# Substitutions in a minibinder against Cecembia SixA

The binder covers an exposed strand of the phosphohistidine phosphatase SixA from Cecembia, along with the helical surface beside it. The binder has 63 residues, and the target sequence may represent a single domain.

Target: MEINKVLFLLRHGEAALSSVSGRDFDRPLKESGEKQLHRLSKTLKNKGLYFDLVLCSNAVRTLETEKIIEKYLPVKEAYFLSDLYEANPSKMLDLINGTSDEVRNLLIIGHNPGISALAAYLSGDNFINLRPGMMTKLDLFQSNWNMVGNNTGHLTEVLY

Starting binder: MPSNRKLVIDHRFKDFVTKVYEFRGKYYVELYRNGELIAESVIPASIRESRLPALIAAILRRR

Computed backbone of the complex, before any changes:
């Protein structure tokens, strides 16, 4: 089986418990969350990784996560989407299925529990729990993003 | 633009930035190139938000 598409799922780094505004949407990364992402990003850079497309929640903590990642790695195209804020797996899958087949390396930056549930759904694993700043790498069996679904991905790495 | 509009999409590709705002069930699209606003449009409320990335891609193909 030849691997042509790779999906990366990243939970944002550790975030403050509250925000100045009082809104969950505005909770920023903690310093420990920033350190998690710098460590992750150096690992990704050393592996020579790049992303053709990033789909990122537009919450503050996910924006800050993406900002750190792109300091280390090439990112060709990025969307920051309100639809990914606390999205369930079905919403994220809709976006995956609509992705251009010219994209090889797709990164989604999101939130628990949805991002962990998506990883489990795609890999056929009954239990996956991403910690803050943790990334899963899923090698996809399908050559088209619109064919991605239950048990269509092979979890090959967990990166943190 | 109304001050209580919600930014729902911020898209970056090459020298283009596309921002999509929601206000009262309509989507307001602003297209920038190198920081300069070059186009605006309004998308009907009937379009699902999840379809907007495909529409942005189509707009950029014309450029």
């Amino acid at each position: 089986m030849e691997i042509n598409k790779v999906l990366f799922l990243l939970r944002h780094g550790e975030a403050a418990l509250s925000s100045v505004s009082g809104r969950d949407f505005d909770r920023p990364l903690k310093e420990s969350g920033e350190k998690q992402l710098h460590r992750l990003s150096k690992t990704l850079k050393n592996k020579g990784l790049y992303f053709d497309l990033v789909l990122c929640s537009n919450a503050v903590r996910t924006l800050e996560t993406e900002k750190i990642i792109e300091k280390y790695l090439p990112v060709k195209e990025a969307y920051f989407l309100s639809d990914l804020y606390e999205a369930n797996p079905s919403k994220m899958l809709d976006l995956i299925n609509g992705t251009s087949d010219e994209v090889r390396n797709l990164l989604i930056i999101g939130h628990n529990p949805g991002i962990s549930a998506l990883a489990a759904y795609l890999s056929g694993d009954n239990f996956i729990n991403l910690r803050p700043g943790m990334m899963t790498k899923l090698d996809l069996f399908q050559s088209n993003w619109n064919m991605v679904g239950n048990n269509t991905g092979h979890l090959t790495e967990v990166l943190y | 633009m109304p001050s209580n509009r919600k930014l729902v999409i911020d898209h970056r590709f090459k020298d283009f930035v596309t921002k999509v705002y929601e206000f009262r069930g309509k989507y307001y699209v602003e297209l920038y190139r190198n920081g300069e606003l070059i186009a605006e449009s309004v998308i009907p409320a009937s379009i699902r938000e999840s379809r907007l990335p495909a529409l942005i891609a189509a707009i950029l193909r014309r450029r």

All structures and binding effects described here come from computer prediction, not laboratory measurement.

The binder's first strand pairs with the target's, with backbone hydrogen bonds from binder V8, D10 and R12 to target S82, F80 and A78, respectively. The binder's first helix lies alongside, placing E49 near target D83 and P53 against target Y79. Each round modifies the current lead, the best design up to that point.

## Round 1: H11M

Binder H11, on the first strand, hydrogen-bonds to target E77 and rests against E77 and Y79. Predicted binding after H11M is far worse than that of the starting design, which remains the lead. The model cannot place the variant with confidence, so its contacts are unknown. Methionine lacks the imidazole's hydrogen-bond donor, which may be what E77 needs.

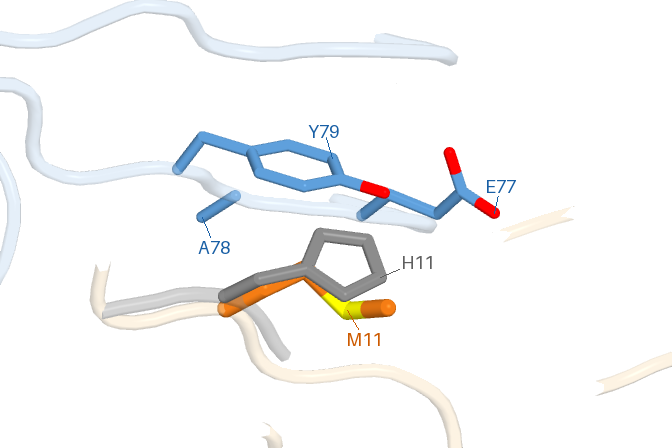
H11M beside target E77, A78 and Y79, with the old side chain in gray, the new one in orange and target residues in blue. These views use one predicted model apiece and draw its polar contacts as dashes; the text goes by what most predictions agree on, which may be fewer bonds.

## Round 2: D10Y

Binder D10 pairs with the backbone of target F80 and lies against that residue. Against the target, the D10Y variant is predicted to perform far better than the current lead, and it takes over. Tyrosine keeps both interactions. Binder R12 now rests on target A78, while binder L7 loses a backbone hydrogen bond to target N58. An uncharged ring is probably a better neighbor for phenylalanine than a carboxylate, which is costly to shield from water.

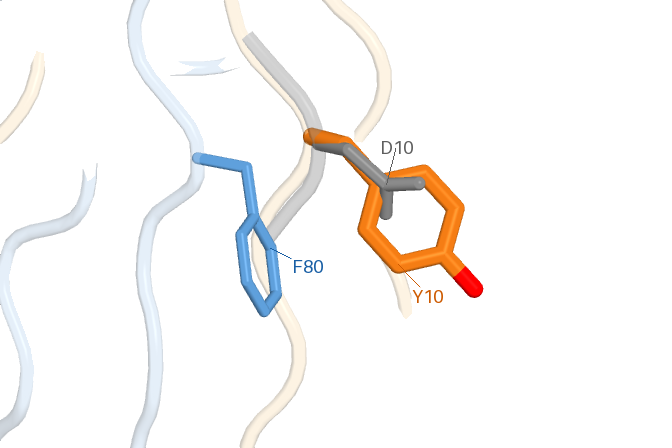
D10Y next to target F80.

## Round 3: I9V and S50T

On the binder's strand, I9 touches target L81. On its helix, S50 touches target L95 and makes a backbone hydrogen bond to D83. With I9V and S50T, the binder is expected to bind more readily, and both are carried forward. V9 contacts Y79 as well as L81, while T50 gives up the hydrogen bond and sits against K91, D94 and L95. Threonine's extra methyl group may fill that patch better, but neither substitution is tested alone.

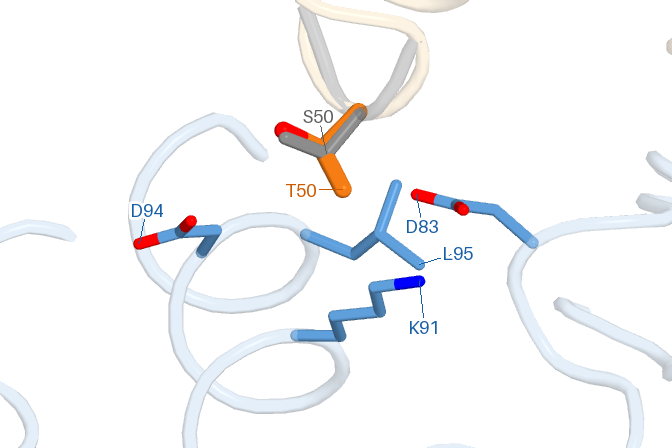
S50T among target D83, K91, D94 and L95.

## Round 4: L7G and V9I

Binder L7 only grazes target N58 and S82, while V9 lies on Y79 and L81. Benchmarked against the current lead, the double variant comes out far lower for predicted binding and is dropped. G7 is still only in marginal contact, I9 touches just L81, and binder V8 loses its packing against S82. Glycine may loosen the strand, or isoleucine may fit less well, and the two effects cannot be separated.

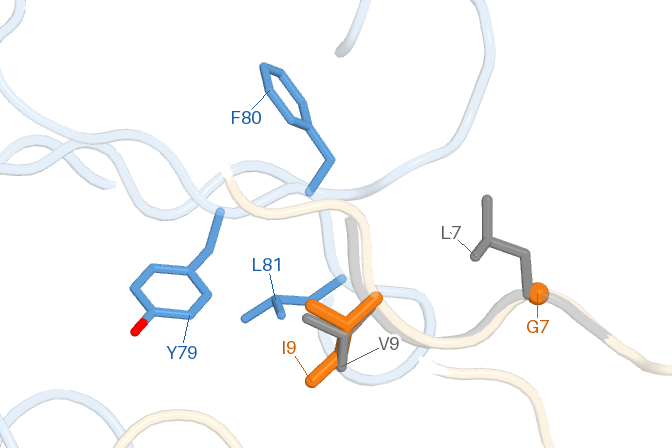
V9I and L7G, with target Y79, F80 and L81.

## Round 5: E49V

Binder E49 hydrogen-bonds to target S82 and presses against D83, despite their shared negative charge. The E49V variant is predicted to bind far less strongly, so the lead stands. Valine scarcely reaches L81 and D83, and binder P53 loses its hold on L95 and the backbone hydrogen bond to Y79. Removing the charge evidently does not compensate for losing a long polar side chain.

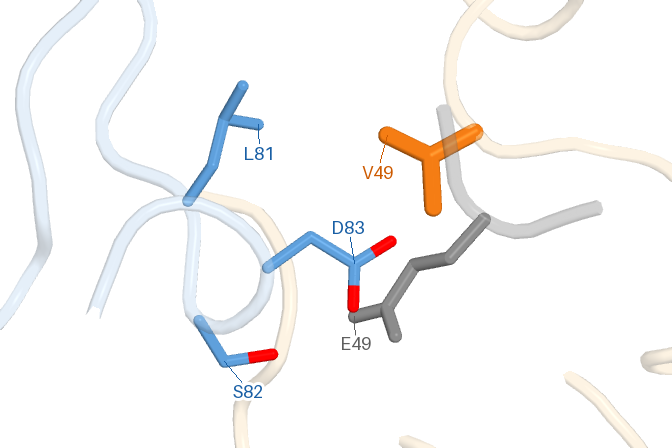
E49V near target L81, S82 and D83.

## Round 6: V8E

Binder V8 sits against target S82 and pairs with its backbone. Modelled binding after V8E is far worse than that of the current lead, and the substitution is discarded. Glutamate keeps the pairing and adds a hydrogen bond to S82, but it puts another negative charge near D83, and binder E49 withdraws from that residue. Repulsion likely outweighs the added bond.

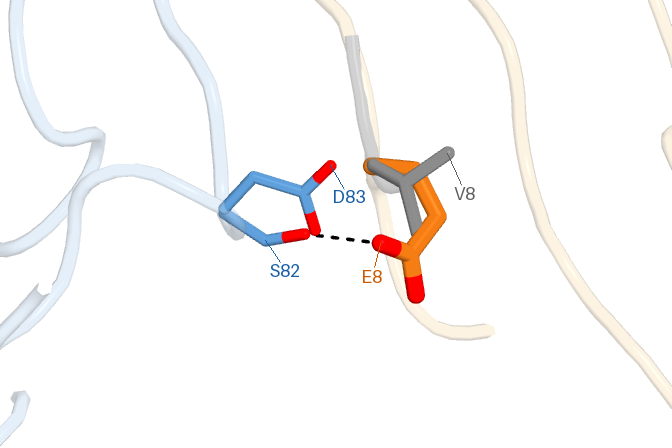
V8E beside target S82 and D83.

## Round 7: E49N

This substitution again replaces the binder glutamate that bonds to target S82 and touches D83. The E49N variant performs worse than the current lead in the prediction and is not kept. Asparagine still touches D83 but makes no hydrogen bond to S82. It is neutral and polar, yet probably too short to reach.

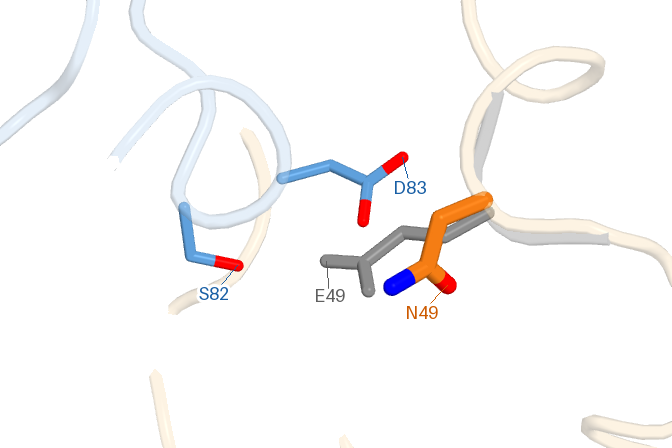
E49N with target S82 and D83.

## Round 8: P53N

In the binder's helix, P53 nestles against target Y79 and L95, with a backbone hydrogen bond to Y79. With P53N, the binder is predicted to bind far less readily, so proline stays. Asparagine retains only the packing on Y79, and binder T50 also leaves L95, although binder L7 regains its bond to N58. A polar amide seems a poor substitute for a compact nonpolar ring on this hydrophobic patch.

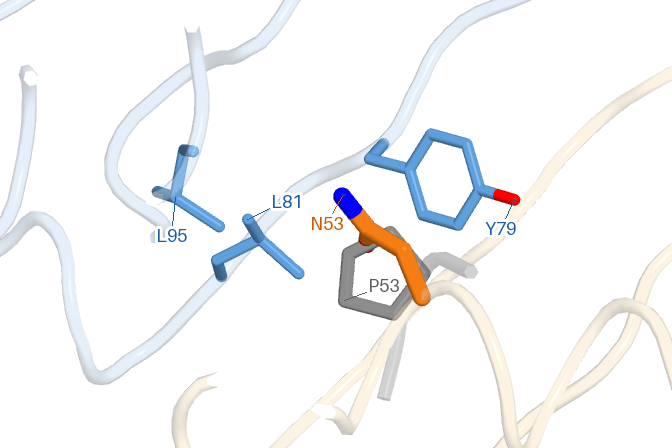
P53N facing target Y79, L81 and L95.

## Round 9: T50S and P53F

Binder T50 contacts target K91, D94 and L95, and P53 shares L95 while also holding Y79. Set against the current lead, this variant places lower for computed binding, and neither substitution is kept. F53 reaches Y79, L81 and L95 but lacks the backbone hydrogen bond, and S50 has no lasting contact. Binder E49 trades its packing on D83 for a salt bridge with K91, and binder I56 leaves Y79. The large ring may displace the helix, though the loss of threonine could also be responsible.

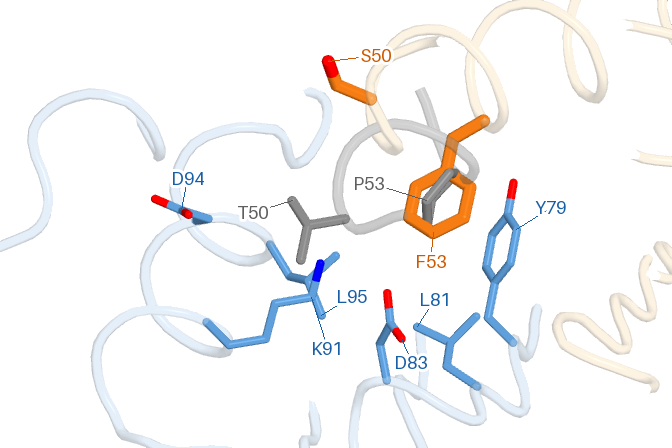
P53F and T50S, with target Y79, L81, D83, K91, D94 and L95.

## Round 10: E49Q

Binder E49 still bonds to target S82 while sitting close to the like charge of D83. The E49Q variant is predicted to bind more strongly and becomes the current lead. Glutamine hydrogen-bonds to both S82 and D83, including their backbones, and stays packed against D83. It keeps glutamate's reach while shedding the charge and adding a donor. That would explain why it helps where the shorter asparagine and nonpolar valine do not.

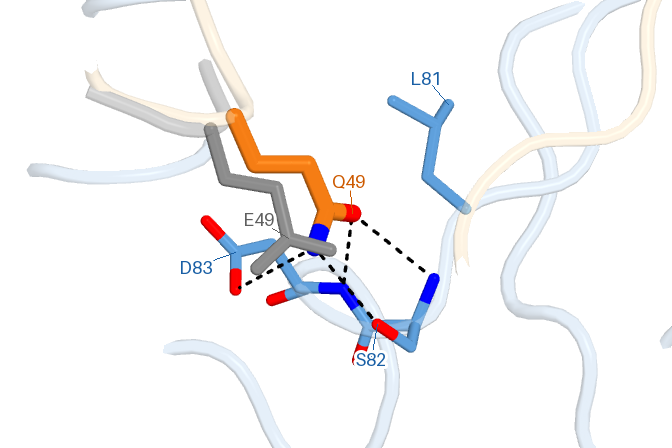
E49Q alongside target L81, S82 and D83.

## Round 11: R48Y

Binder R48, in the loop before the helix, forms a salt bridge with target D94. After R48Y, predicted binding is far worse than that of the current lead, which is retained. Tyrosine finds no stable partner, the binder shifts on the target, and binder Q49 loses its hydrogen bonds to S82. The salt bridge may anchor this end of the helix.

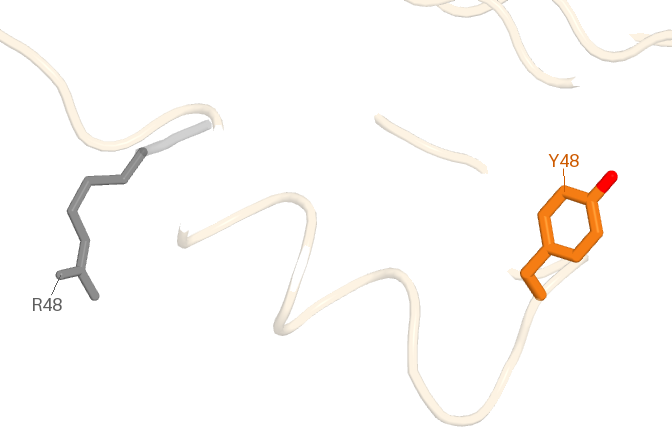
R48Y, with the old binder superimposed on the new pose and no target residue near enough to draw.

## Round 12: R48M

Here methionine replaces the binder arginine that pairs with target D94. The R48M variant is expected to perform far worse than the current lead and is set aside. M48 makes no sustained contact. Binder V9 and L55 pick up target Y79, and I59 picks up L81, but V8 loses its packing on S82 and Q49 its bond to the S82 backbone. Since a long, flexible side chain is not enough, arginine's charged tip is probably what matters.

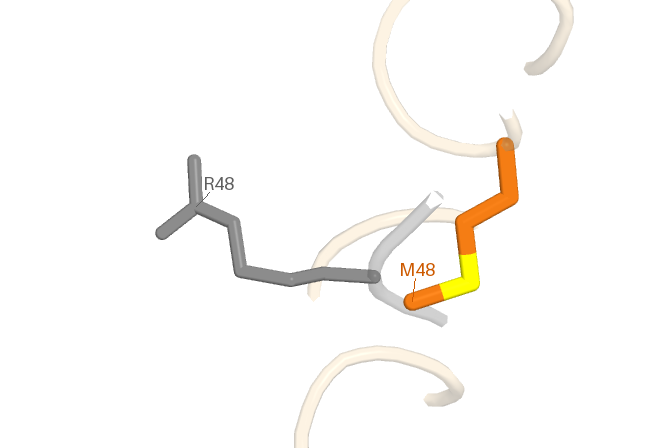
R48M, with the old binder overlaid on the new pose and no target residue within drawing range.

## Round 13: V8Y and R48Y

Binder V8 lies on target S82, and R48 bridges to D94. With both replaced by tyrosine, the binder is modelled as binding far less readily, and the lead is unchanged. Y8 keeps the strand pairing and both touches and hydrogen-bonds to D83. Y48 stays unengaged, the pose moves, and Q49 again lets go of S82. R48Y alone causes a large drop, so this shows only that V8Y does not rescue it.

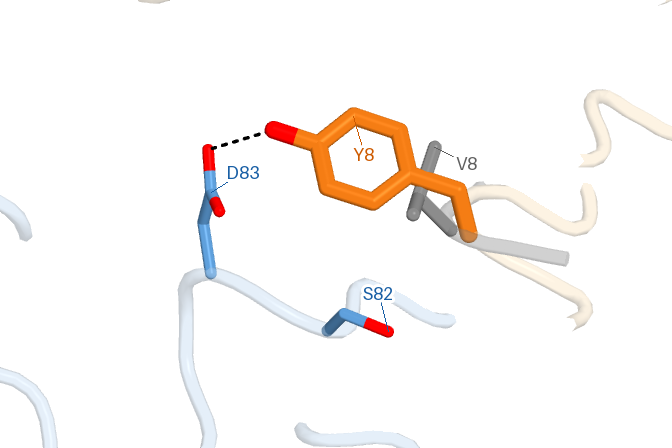
V8Y against target S82 and D83.

## Round 14: V8R and A57S

Binder V8 pairs with and packs against target S82, whereas A57, on the helix, just brushes Y79. Compared with the current lead, the variant is about level for predicted binding and is not adopted. R8 keeps the backbone pairing without the packing, and S57 remains peripheral. Unless the effects cancel, position 8 accepts a positive charge more easily than a negative one, as might be expected near D83.

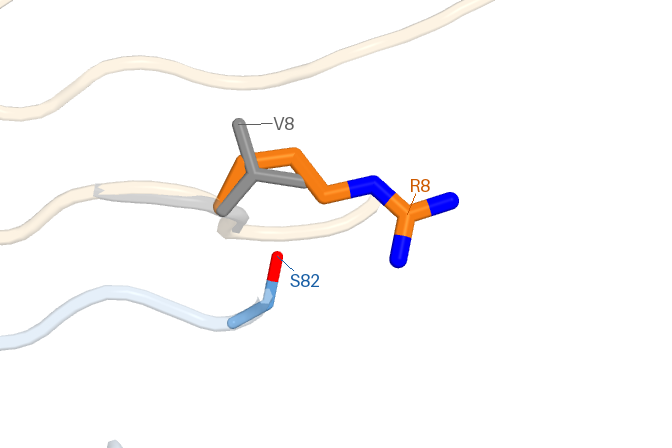
V8R next to target S82.

## Round 15: Y28H

Binder Y28, on the third strand, has no consistent contact with the target. The Y28H variant is expected to bind about as strongly as the current lead, and tyrosine stays. Histidine is likewise out of contact, which fits a position outside the interface.

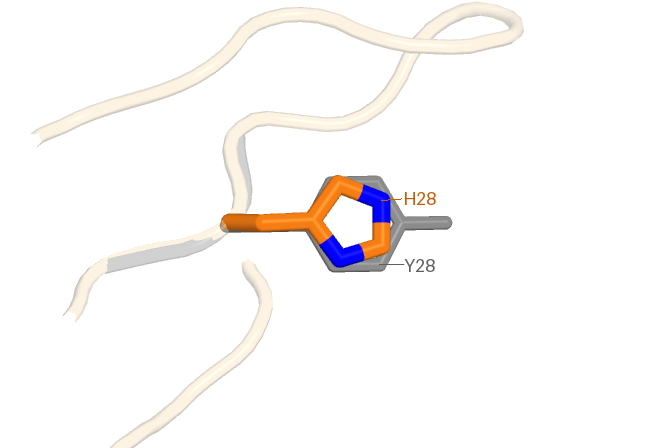
Y28H, with no target residue close enough to show.

## Round 16: Y10L

Binder Y10 rests on target F80 and pairs with its backbone. Computed binding after Y10L is on par with that of the current lead, so the lead stays. Leucine preserves both interactions, though binder R12 no longer packs on A78. The advantage over aspartate therefore seems to come from an uncharged, hydrophobic side chain, with no need for an aromatic ring.

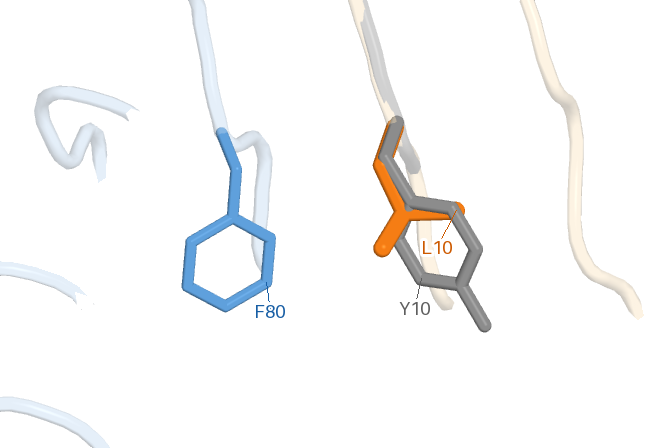
Y10L beside target F80.

## The final design and the target's preferences

The best design is the round 10 lead, carrying I9V, D10Y, E49Q and S50T. Its predicted binding is far better than that of the starting design, and its interface is modelled with confidence.

Final binder: MPSNRKLVVYHRFKDFVTKVYEFRGKYYVELYRNGELIAESVIPASIRQTRLPALIAAILRRR

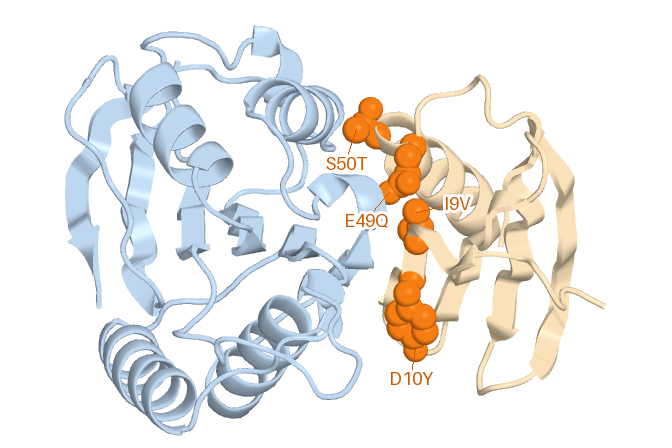
The final complex, with the target in pale blue, the binder in pale orange and the side chains that differ from the start as orange spheres.

The predictions favor a binder strand paired through positions 8, 10 and 12 with target S82, F80 and A78. Position 10 does best with a hydrophobic side chain, tyrosine or leucine, against F80. Histidine is preferred to methionine at 11, facing E77 and Y79. In the final model, binder R12 also forms salt bridges with target E66 and E70, though no substitution tests it.

Around the binder's helix, the predictions favor arginine at 48 for target D94, a long neutral amide at 49 for S82 and D83, and compact proline at 53 for Y79, L81 and L95. Binder V9 on L81 and T50 on D94 and L95 are supported as a pair.

The predictions disfavor acidic side chains at binder positions 8, 10 and 49, short ones at 49, uncharged replacements for R48 and a polar amide at 53. Glycine at 7 and a bulky ring at 53 also warrant caution, although each appears only alongside another substitution.